# Side-chain replacements in a minibinder against a Campylobacter WG repeat-containing protein

A tryptophan, set on a strand between two nearby lysines, is the most distinctive residue of this site on a WG repeat-containing protein from Campylobacter. The binder is an 80-residue minibinder. All structures and binding outcomes described here come from computation, and none has been measured.

Target sequence: MGLLDNNLRTILEPKFDYIDEKFNNGFVKIRFNDKYGFISEKGEIIEPQFDKIWNFENNIAKVLINQEIKFINTKGEFVE

Starting binder sequence: MSIPELKKIVERRIREVLRGKGIKIRELRLLKEPEEDREKNAYLFDFFVKAKDGKRYEVVSEITKSGEILFLPPFLSKLR

Predicted starting complex, target first:
């Protein structure tokens, strides 16, 4: 997910403070700067933008953003 | 601490916060099993609140496994 080398590459790195070790229903949770997102098993990224997230269930995930509970699909698009 | 013990701590705090805002609770109910936040060694709780005036809220709280509340907004969202 981004260009990472242990030595001198500085071209592009994904900006994550944390990436969870465990996939749940095809996604792992990521965090950057106190915002949460997901990375899929295929490497697709739902960018860190949510205040809190729950695991995907039935291809829908509950998220907290701007003091509102919303739901997103596997592409990170709001559904409702 | 066990999840039931942590749940009671969060419930007490929700009641205290809502009481301070003049909201009288008719029902306080956990919506789903708490979601683990392994990075913060914590659980994310998601509660439904029905006030005596009929207004409904969803209240999210995050609490460490040691019982320290990391996140508890006063009003997260209002269910219709």
């Amino acid at each position: 997910m981004g260009l990472l080398d242990n030595n001198l590459r500085t071209i592009l790195e994904p900006k994550f403070d944390y990436i969870d070790e465990k996939f749940n229903n095809g996604f792992v949770k990521i965090r950057f700067n106190d915002k949460y997102g997901f990375i899929s098993e295929k490497g697709e990224i739902i960018e860190p933008q949510f205040d809190k997230i729950w695991n995907f269930e039935n291809n829908i995930a509950k998220v907290l953003i701007n003091q509102e509970i919303k739901f997103i699909n596997t592409k990170g698009e709001f559904v409702e | 601490m066990s999840i039931p013990e942590l749940k009671k701590i969060v419930e007490r705090r929700i009641r205290e916060v809502l009481r301070g805002k003049g909201i009288k609770i008719r029902e306080l109910r956990l919506l789903k099993e708490p979601e683990e936040d392994r990075e913060k060694n914590a659980y994310l709780f998601d509660f439904f609140v029905k006030a005596k005036d009929g207004k409904r809220y969803e209240v999210v709280s995050e609490i460490t496994k040691s019982g320290e509340i990391l996140f508890l907004p006063p009003f997260l969202s209002k269910l219709r």

In the starting model, binder Lys32, Glu35, Leu44, Asp46 and Val60 surround that tryptophan, target Trp54. Each candidate is made from the incumbent, the best design so far, and compared with it.

## 1. Lys32 to Glu, Asp37 to Tyr and Glu39 to Phe

When these replacements are modeled together, the complex is strongly destabilized. In the incumbent, binder Lys32 lies against target Trp54 and pairs with Glu57, Asp37 hydrogen-bonds to target Tyr36, and Glu39 forms a salt bridge with target Arg31. The candidate has no reliable bound arrangement. Charge reversal near Glu57 and loss of the partner for Arg31 are plausible causes, but they cannot be separated.

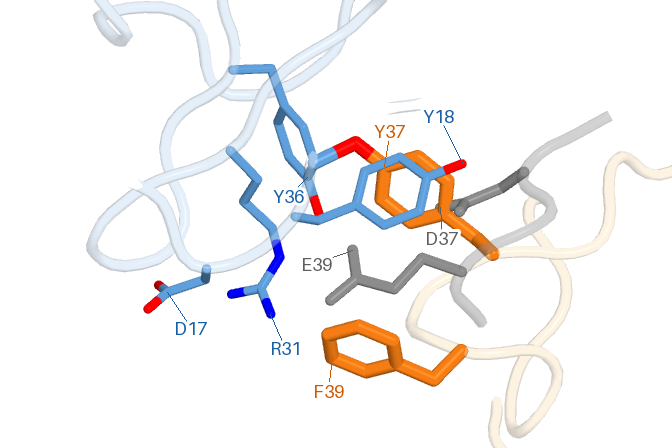
Binder Glu39 to Phe and Asp37 to Tyr near target Tyr18, Arg31 and Tyr36, with old side chains gray, new ones orange and target residues blue. Here and below, any dashes link polar atoms that lie close in one sampled model; a bond that most other predictions lack is treated as absent in the text.

## 2. Phe75 to Val

Next to the incumbent, this variant is predicted to bind about equally well. On the binder's fifth strand, Phe75 only grazes target Gln67, whereas valine rests against both Gln67 and Leu64. Binder Phe71 loses its own contact with Leu64, so the changes may cancel. The starting design remains the incumbent.

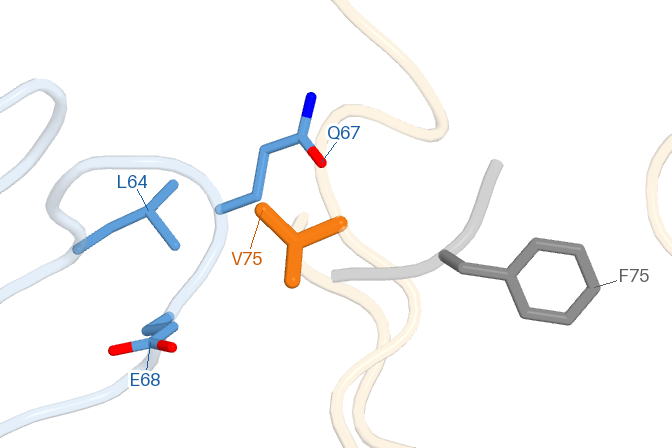
Binder Phe75 to Val, with target Leu64, Gln67 and Glu68.

## 3. Lys50 to Arg

The predicted effect on binding is neutral. Neither side chain makes lasting contact with the target from this position on the binder's third strand, and the positive charge is conserved. The replacement is not kept.

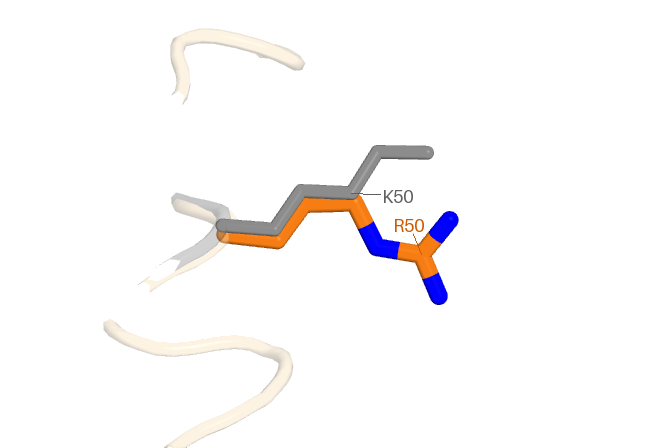
Binder Lys50 to Arg, with no target residue near enough to be drawn.

## 4. Asp37 to Asn, Asp46 to Pro and Phe71 to His

Modeling this set greatly destabilizes the complex, and no dependable placement emerges. In the incumbent, binder Asp37 hydrogen-bonds to target Tyr36, Asp46 touches target Trp54 and pairs with Lys62, and Phe71 covers target Lys52 and Leu64. Proline removes a charge and is poorly suited to a strand, while histidine is more polar than phenylalanine. Either could contribute.

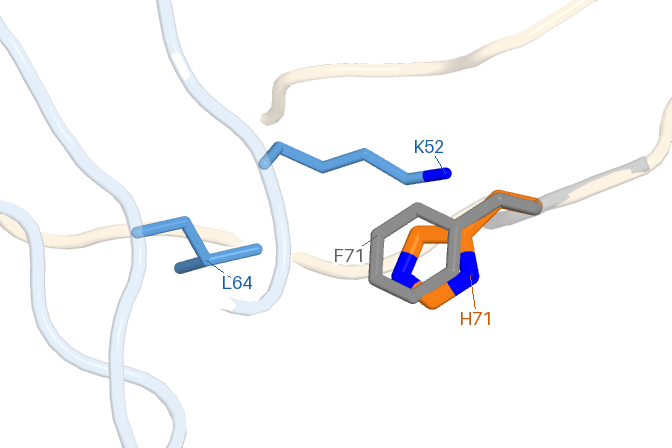
Binder Phe71 to His, overlaid on the incumbent's pose, with target Lys52 and Leu64.

## 5. Glu39 to Lys, Val60 to Thr and Glu62 to Gly

This variant is expected to bind far worse than the incumbent. Its position on the target is uncertain, but the replacements remove the acids that pair with target Arg31 and Lys52, from binder positions 39 and 62 respectively. Threonine also brings a hydroxyl to where Val60 meets target Trp54. No single change can be assigned the loss.

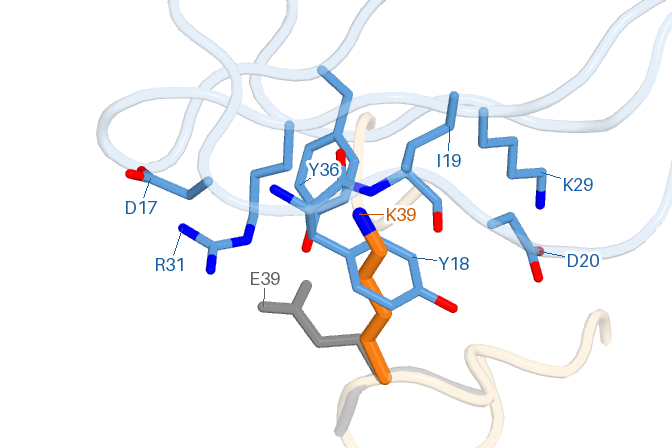
Binder Glu39 to Lys, overlaid on the incumbent's pose, with target residues including Tyr18, Asp20, Lys29 and Arg31.

## 6. Glu39 to Arg

The computed effect on binding is strongly detrimental. From a binder loop, Glu39 lies along target Tyr18 and Arg31 and forms a salt bridge with the latter. With arginine there, the complex is no longer modeled reliably. This single replacement suggests that the acid matters, consistent with the phenylalanine and lysine candidates, although repulsion from Arg31 may add to the cost.

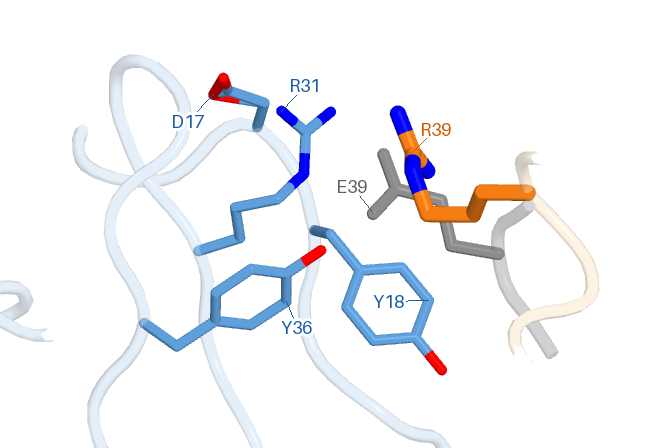
Binder Glu39 to Arg, with target Asp17, Tyr18, Arg31 and Tyr36.

## 7. Asp37 to Glu

When this replacement is modeled, the stability of the complex is essentially unaffected. The longer acid, on the binder's second strand, exchanges a hydrogen bond to target Tyr36 for a salt bridge with target Lys52. Binder Glu39 takes over the bond to Tyr36 but no longer lies closely along Arg31. The contacts appear to be redistributed without net gain, and Asp37 stays.

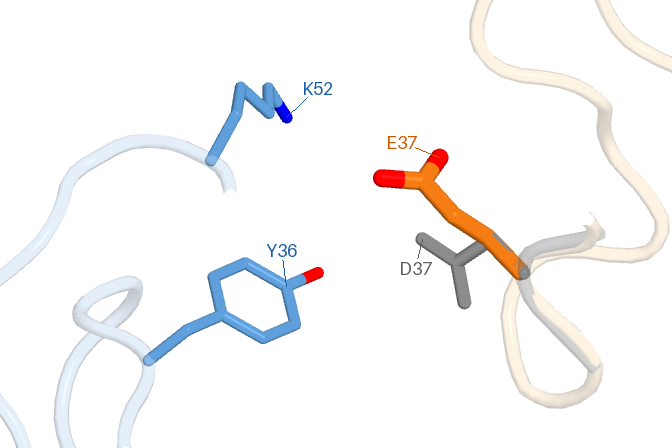
Binder Asp37 to Glu, with target Tyr36 and Lys52.

## 8. Asp46 to Leu

Compared with the incumbent, this variant is predicted to bind much worse. Binder Asp46, on the third strand, sits beside target Trp54 and pairs with target Lys62. Leucine might seem a natural neighbor for an indole ring, yet it yields no trustworthy complex. The position probably needs a short, charged side chain more than extra nonpolar surface.

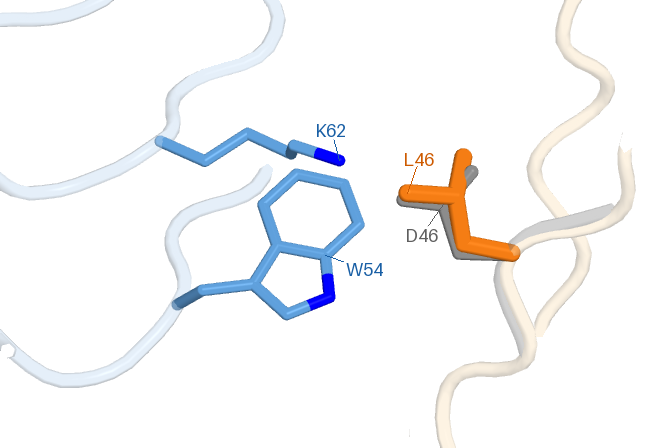
Binder Asp46 to Leu, overlaid on the incumbent's pose, with target Trp54 and Lys62.

## 9. Leu44 to Phe, Val60 to Phe and Phe71 to Arg

The combined effect on predicted binding is severely detrimental, leaving the binder without a well-defined placement. Binder Leu44 and Val60 normally meet target Trp54 from neighboring strands, and two phenyl rings may crowd that space. Arginine at binder position 71 would also put a positive charge where phenylalanine contacts target Lys52 and Leu64. Neither explanation is tested separately.

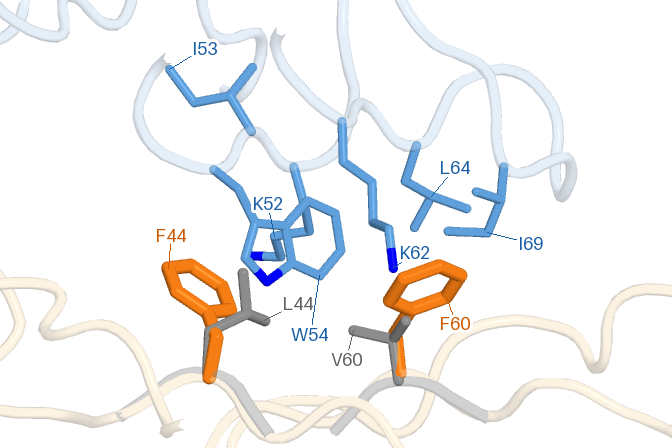
Binder Leu44 to Phe and Val60 to Phe, overlaid on the incumbent's pose, with target residues including Lys52, Trp54 and Leu64.

## 10. Glu35 to Gln, Arg38 to Gly and Glu58 to Leu

With these replacements modeled, the complex is heavily destabilized and its geometry uncertain. Each removes a charge that forms a salt bridge in the incumbent: binder Glu35 with target Lys29, Arg38 with target Asp20, and Glu58 with target Lys62. Glu35 also touches target Trp54 and hydrogen-bonds to Asn55. The result suggests that these pairings matter collectively, without ranking them.

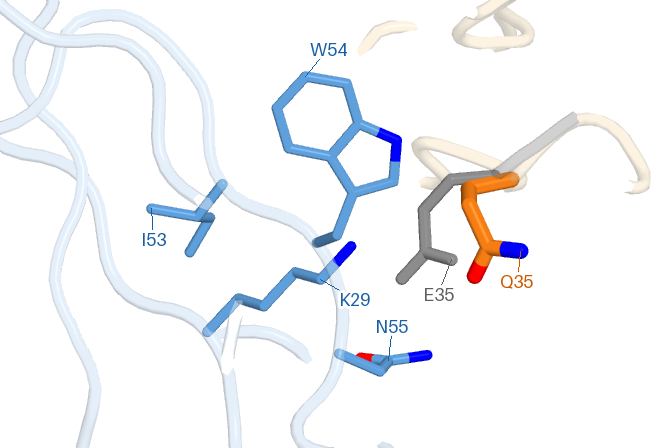
Binder Glu35 to Gln, overlaid on the incumbent's pose, with target Lys29, Trp54 and Asn55.

## 11. Pro74 to Ile

This variant is expected to bind far worse than the incumbent, and it has no credible bound arrangement. Binder Pro74 makes no persistent contact with the target, so contacts do not explain the result. The proline may help shape the fifth strand, which presents Phe71 and Leu76 to the target.

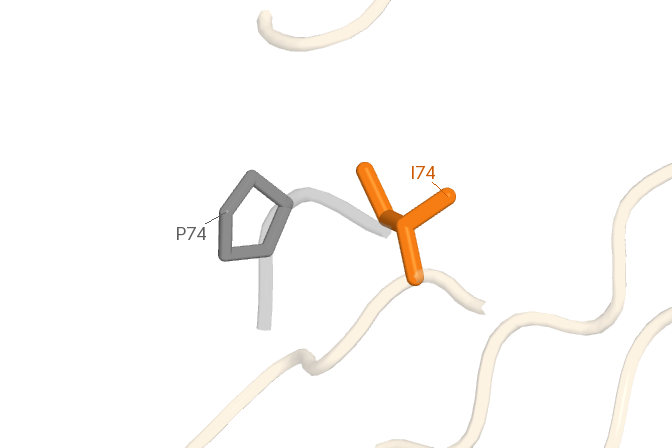
Binder Pro74 to Ile, overlaid on the incumbent's pose, with no target residue near enough to be drawn.

## 12. Val60 to Glu

The predicted effect on binding is sharply detrimental. Binder Val60, on the fourth strand, supplies compact nonpolar contact with target Trp54. Glutamate gives no reliable complex despite the target lysines nearby, perhaps because its charge would be partly buried. With the threonine and phenylalanine candidates, this points to a position suited to a small hydrophobic residue.

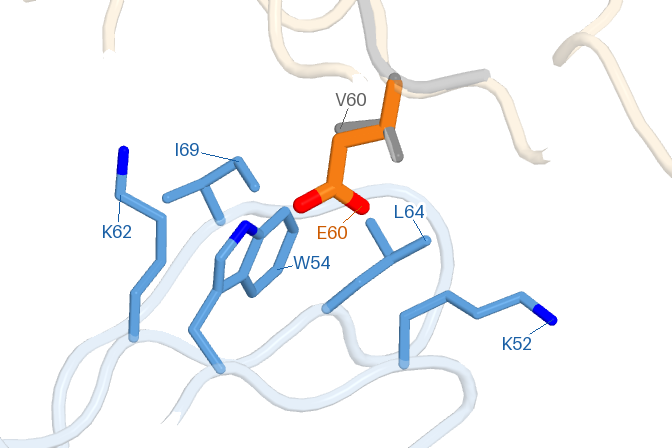
Binder Val60 to Glu, overlaid on the incumbent's pose, with target residues including Lys52, Trp54 and Lys62.

## 13. Ile14 to Ala, Lys40 to Phe and Phe75 to Val

When this set is modeled, the complex is stabilized, and the candidate becomes the incumbent with all three replacements. Binder Lys40 hydrogen-bonds to target Tyr36 but sits near the like-charged target Lys52. Phenylalanine removes that repulsion and lies against target Arg31, whose guanidinium group is a good partner for an aromatic ring. Val75 again meets target Leu64 and Gln67, while helix position 14 stays out of contact. Binder Glu35 loses its side-chain hydrogen bond to target Asn55 and comes close to the like-charged Glu57.

Because Val75 alone is neutral in candidate 2, Phe40 is a plausible source of the gain, but no variant isolates it.

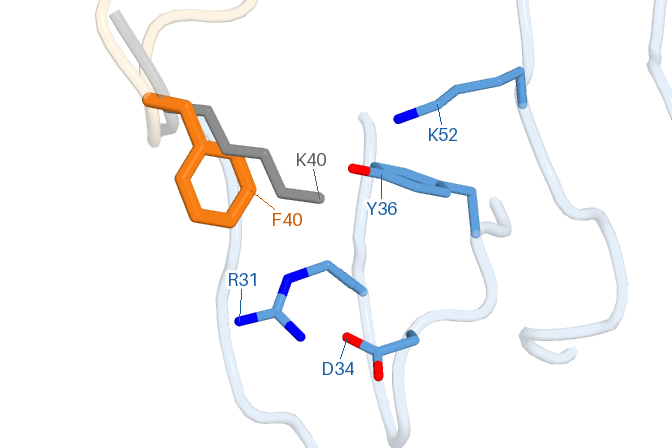
Binder Lys40 to Phe, with target Arg31, Asp34, Tyr36 and Lys52.

## 14. Pro73 to Thr

Next to the incumbent, this variant is predicted to bind better, and Thr73 is carried forward. The proline has no sustained target contact, and threonine only brushes target Leu64. Meanwhile binder Glu58 loses contact with target Ile69, and Val75 with target Leu64. These contacts do not account for the gain. Threonine suits strands and restores a backbone NH, so the benefit may lie in the conformation of the fifth strand.

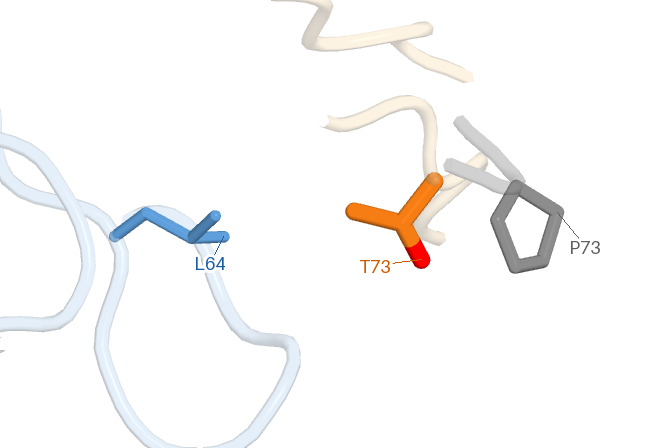
Binder Pro73 to Thr beside target Leu64, with the previous binder overlaid on the new pose.

## 15. Lys32 to Leu, Asp37 to Asn and Val60 to Thr

The computed effect on binding is strongly detrimental. Leucine at binder position 32 gives up the salt bridge with target Glu57 and makes only glancing contact with Trp54 and Lys62. Thr60 still meets target Trp54 but loses the contact with Leu64 that valine makes in the incumbent. Asn37 gains a hydrogen bond to target Tyr36, and binder Glu35 settles against target Lys29. The losses around Trp54 probably outweigh these gains, though the replacements are not separated.

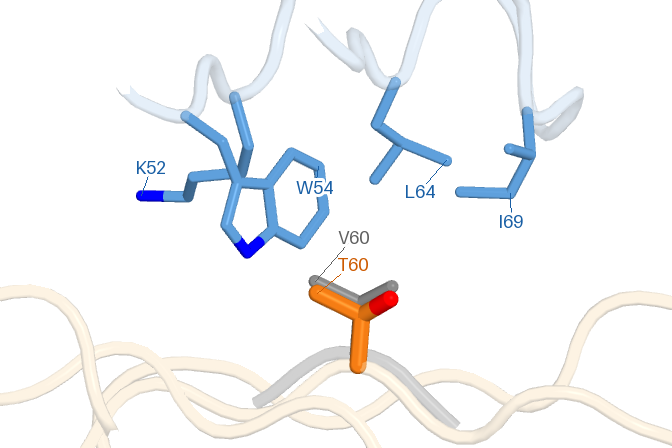
Binder Val60 to Thr, with target Lys52, Trp54, Leu64 and Ile69.

## 16. Phe40 to Tyr, Pro74 to Val and Ser77 to Leu

Modeled together, these replacements greatly destabilize the complex. Binder Tyr40 only skims target Arg31, Asp34 and Tyr36, in place of phenylalanine's close contact with Arg31. Positions 74 and 77 remain out of steady contact, but binder Val60 and Phe71 both lose target Leu64. New contacts, from the Glu39 backbone to target Tyr18 and from Val75 to target Glu68, evidently do not compensate. Candidate 11 makes the loss of Pro74 a suspect, so the tyrosine cannot be judged alone.

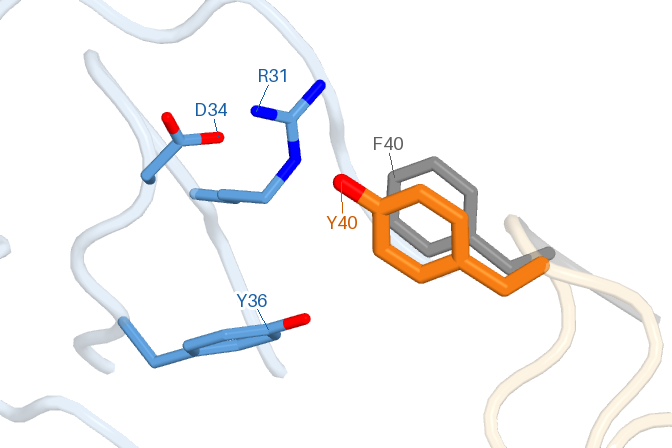
Binder Phe40 to Tyr, with target Arg31, Asp34 and Tyr36.

## 17. Asp37 to Arg, Glu58 to Trp and Phe71 to Gln

Against the incumbent, this variant is expected to bind far worse, and its placement is unresolved. Tryptophan removes the salt bridge between binder Glu58 and target Lys62, and glutamine removes the ring that covers target Lys52 and Leu64. Binder Asp37 is only lightly in contact with target Tyr36, but arginine there would add positive charge near Lys52. Any of these could contribute.

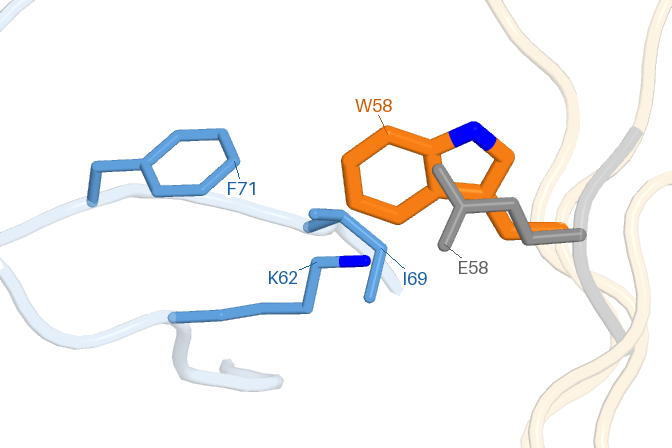
Binder Glu58 to Trp, overlaid on the incumbent's pose, with target Lys62, Ile69 and Phe71.

## 18. Phe71 to Tyr

The predicted effect on binding is neutral. Tyrosine keeps the contacts with target Lys52 and Leu64, and binder Arg38 gains closer contact with target Asp20. The ring appears to supply what this position needs, with no evident benefit from the hydroxyl. Phe71 is retained.

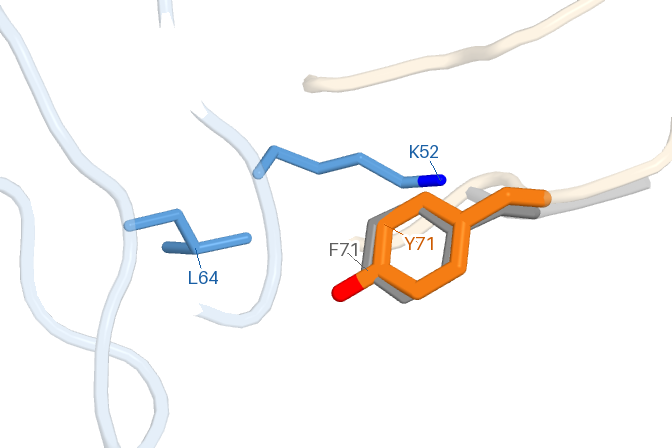
Binder Phe71 to Tyr, with target Lys52 and Leu64.

## The best design and what the target wants

Candidate 14 is the best design overall, carrying Ile14 to Ala, Lys40 to Phe, Pro73 to Thr and Phe75 to Val. It is predicted to bind far better than the starting design, and its interface is modeled with confidence.

Final binder sequence: MSIPELKKIVERRAREVLRGKGIKIRELRLLKEPEEDREFNAYLFDFFVKAKDGKRYEVVSEITKSGEILFLTPVLSKLR

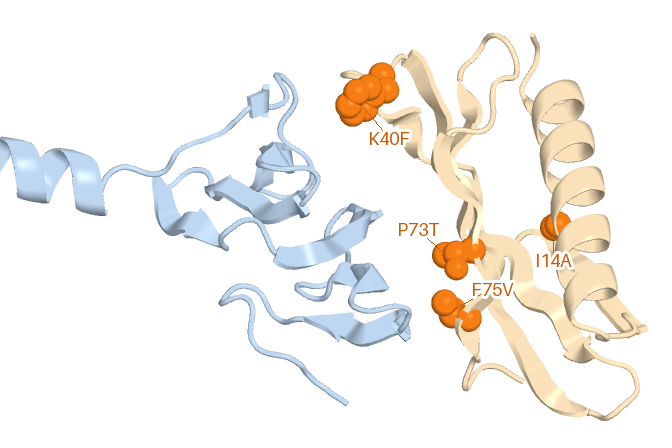
The final complex, with the target pale blue, the binder pale orange and side chains that differ from the start as orange spheres.

The predictions favor a compact nonpolar center over target Trp54, Leu64 and Lys52, formed by binder Leu44, Val60 and phenylalanine or tyrosine at position 71. Val75 extends it to target Gln67 and Ile69.

Around that center they favor complementary charges. The clearest cases are binder Glu39 with target Arg31 and binder Asp46 with target Lys62. Binder Glu35, Glu58 and Glu62 pair with target Lys29, Lys62 and Lys52, while binder Lys32 and Arg38 pair with target Glu57 and Asp20. These five are tested only in combinations, as is binder Phe40 against target Arg31. Position 37 accepts either acid, and the fifth strand does best with Thr73 beside a retained Pro74.

The predictions argue against a positive charge at binder position 39, a hydrophobic residue in place of Asp46, a charge at position 60 and the loss of Pro74. Less directly, they also disfavor bulky rings at positions 44 and 60 and strongly polar side chains at 71.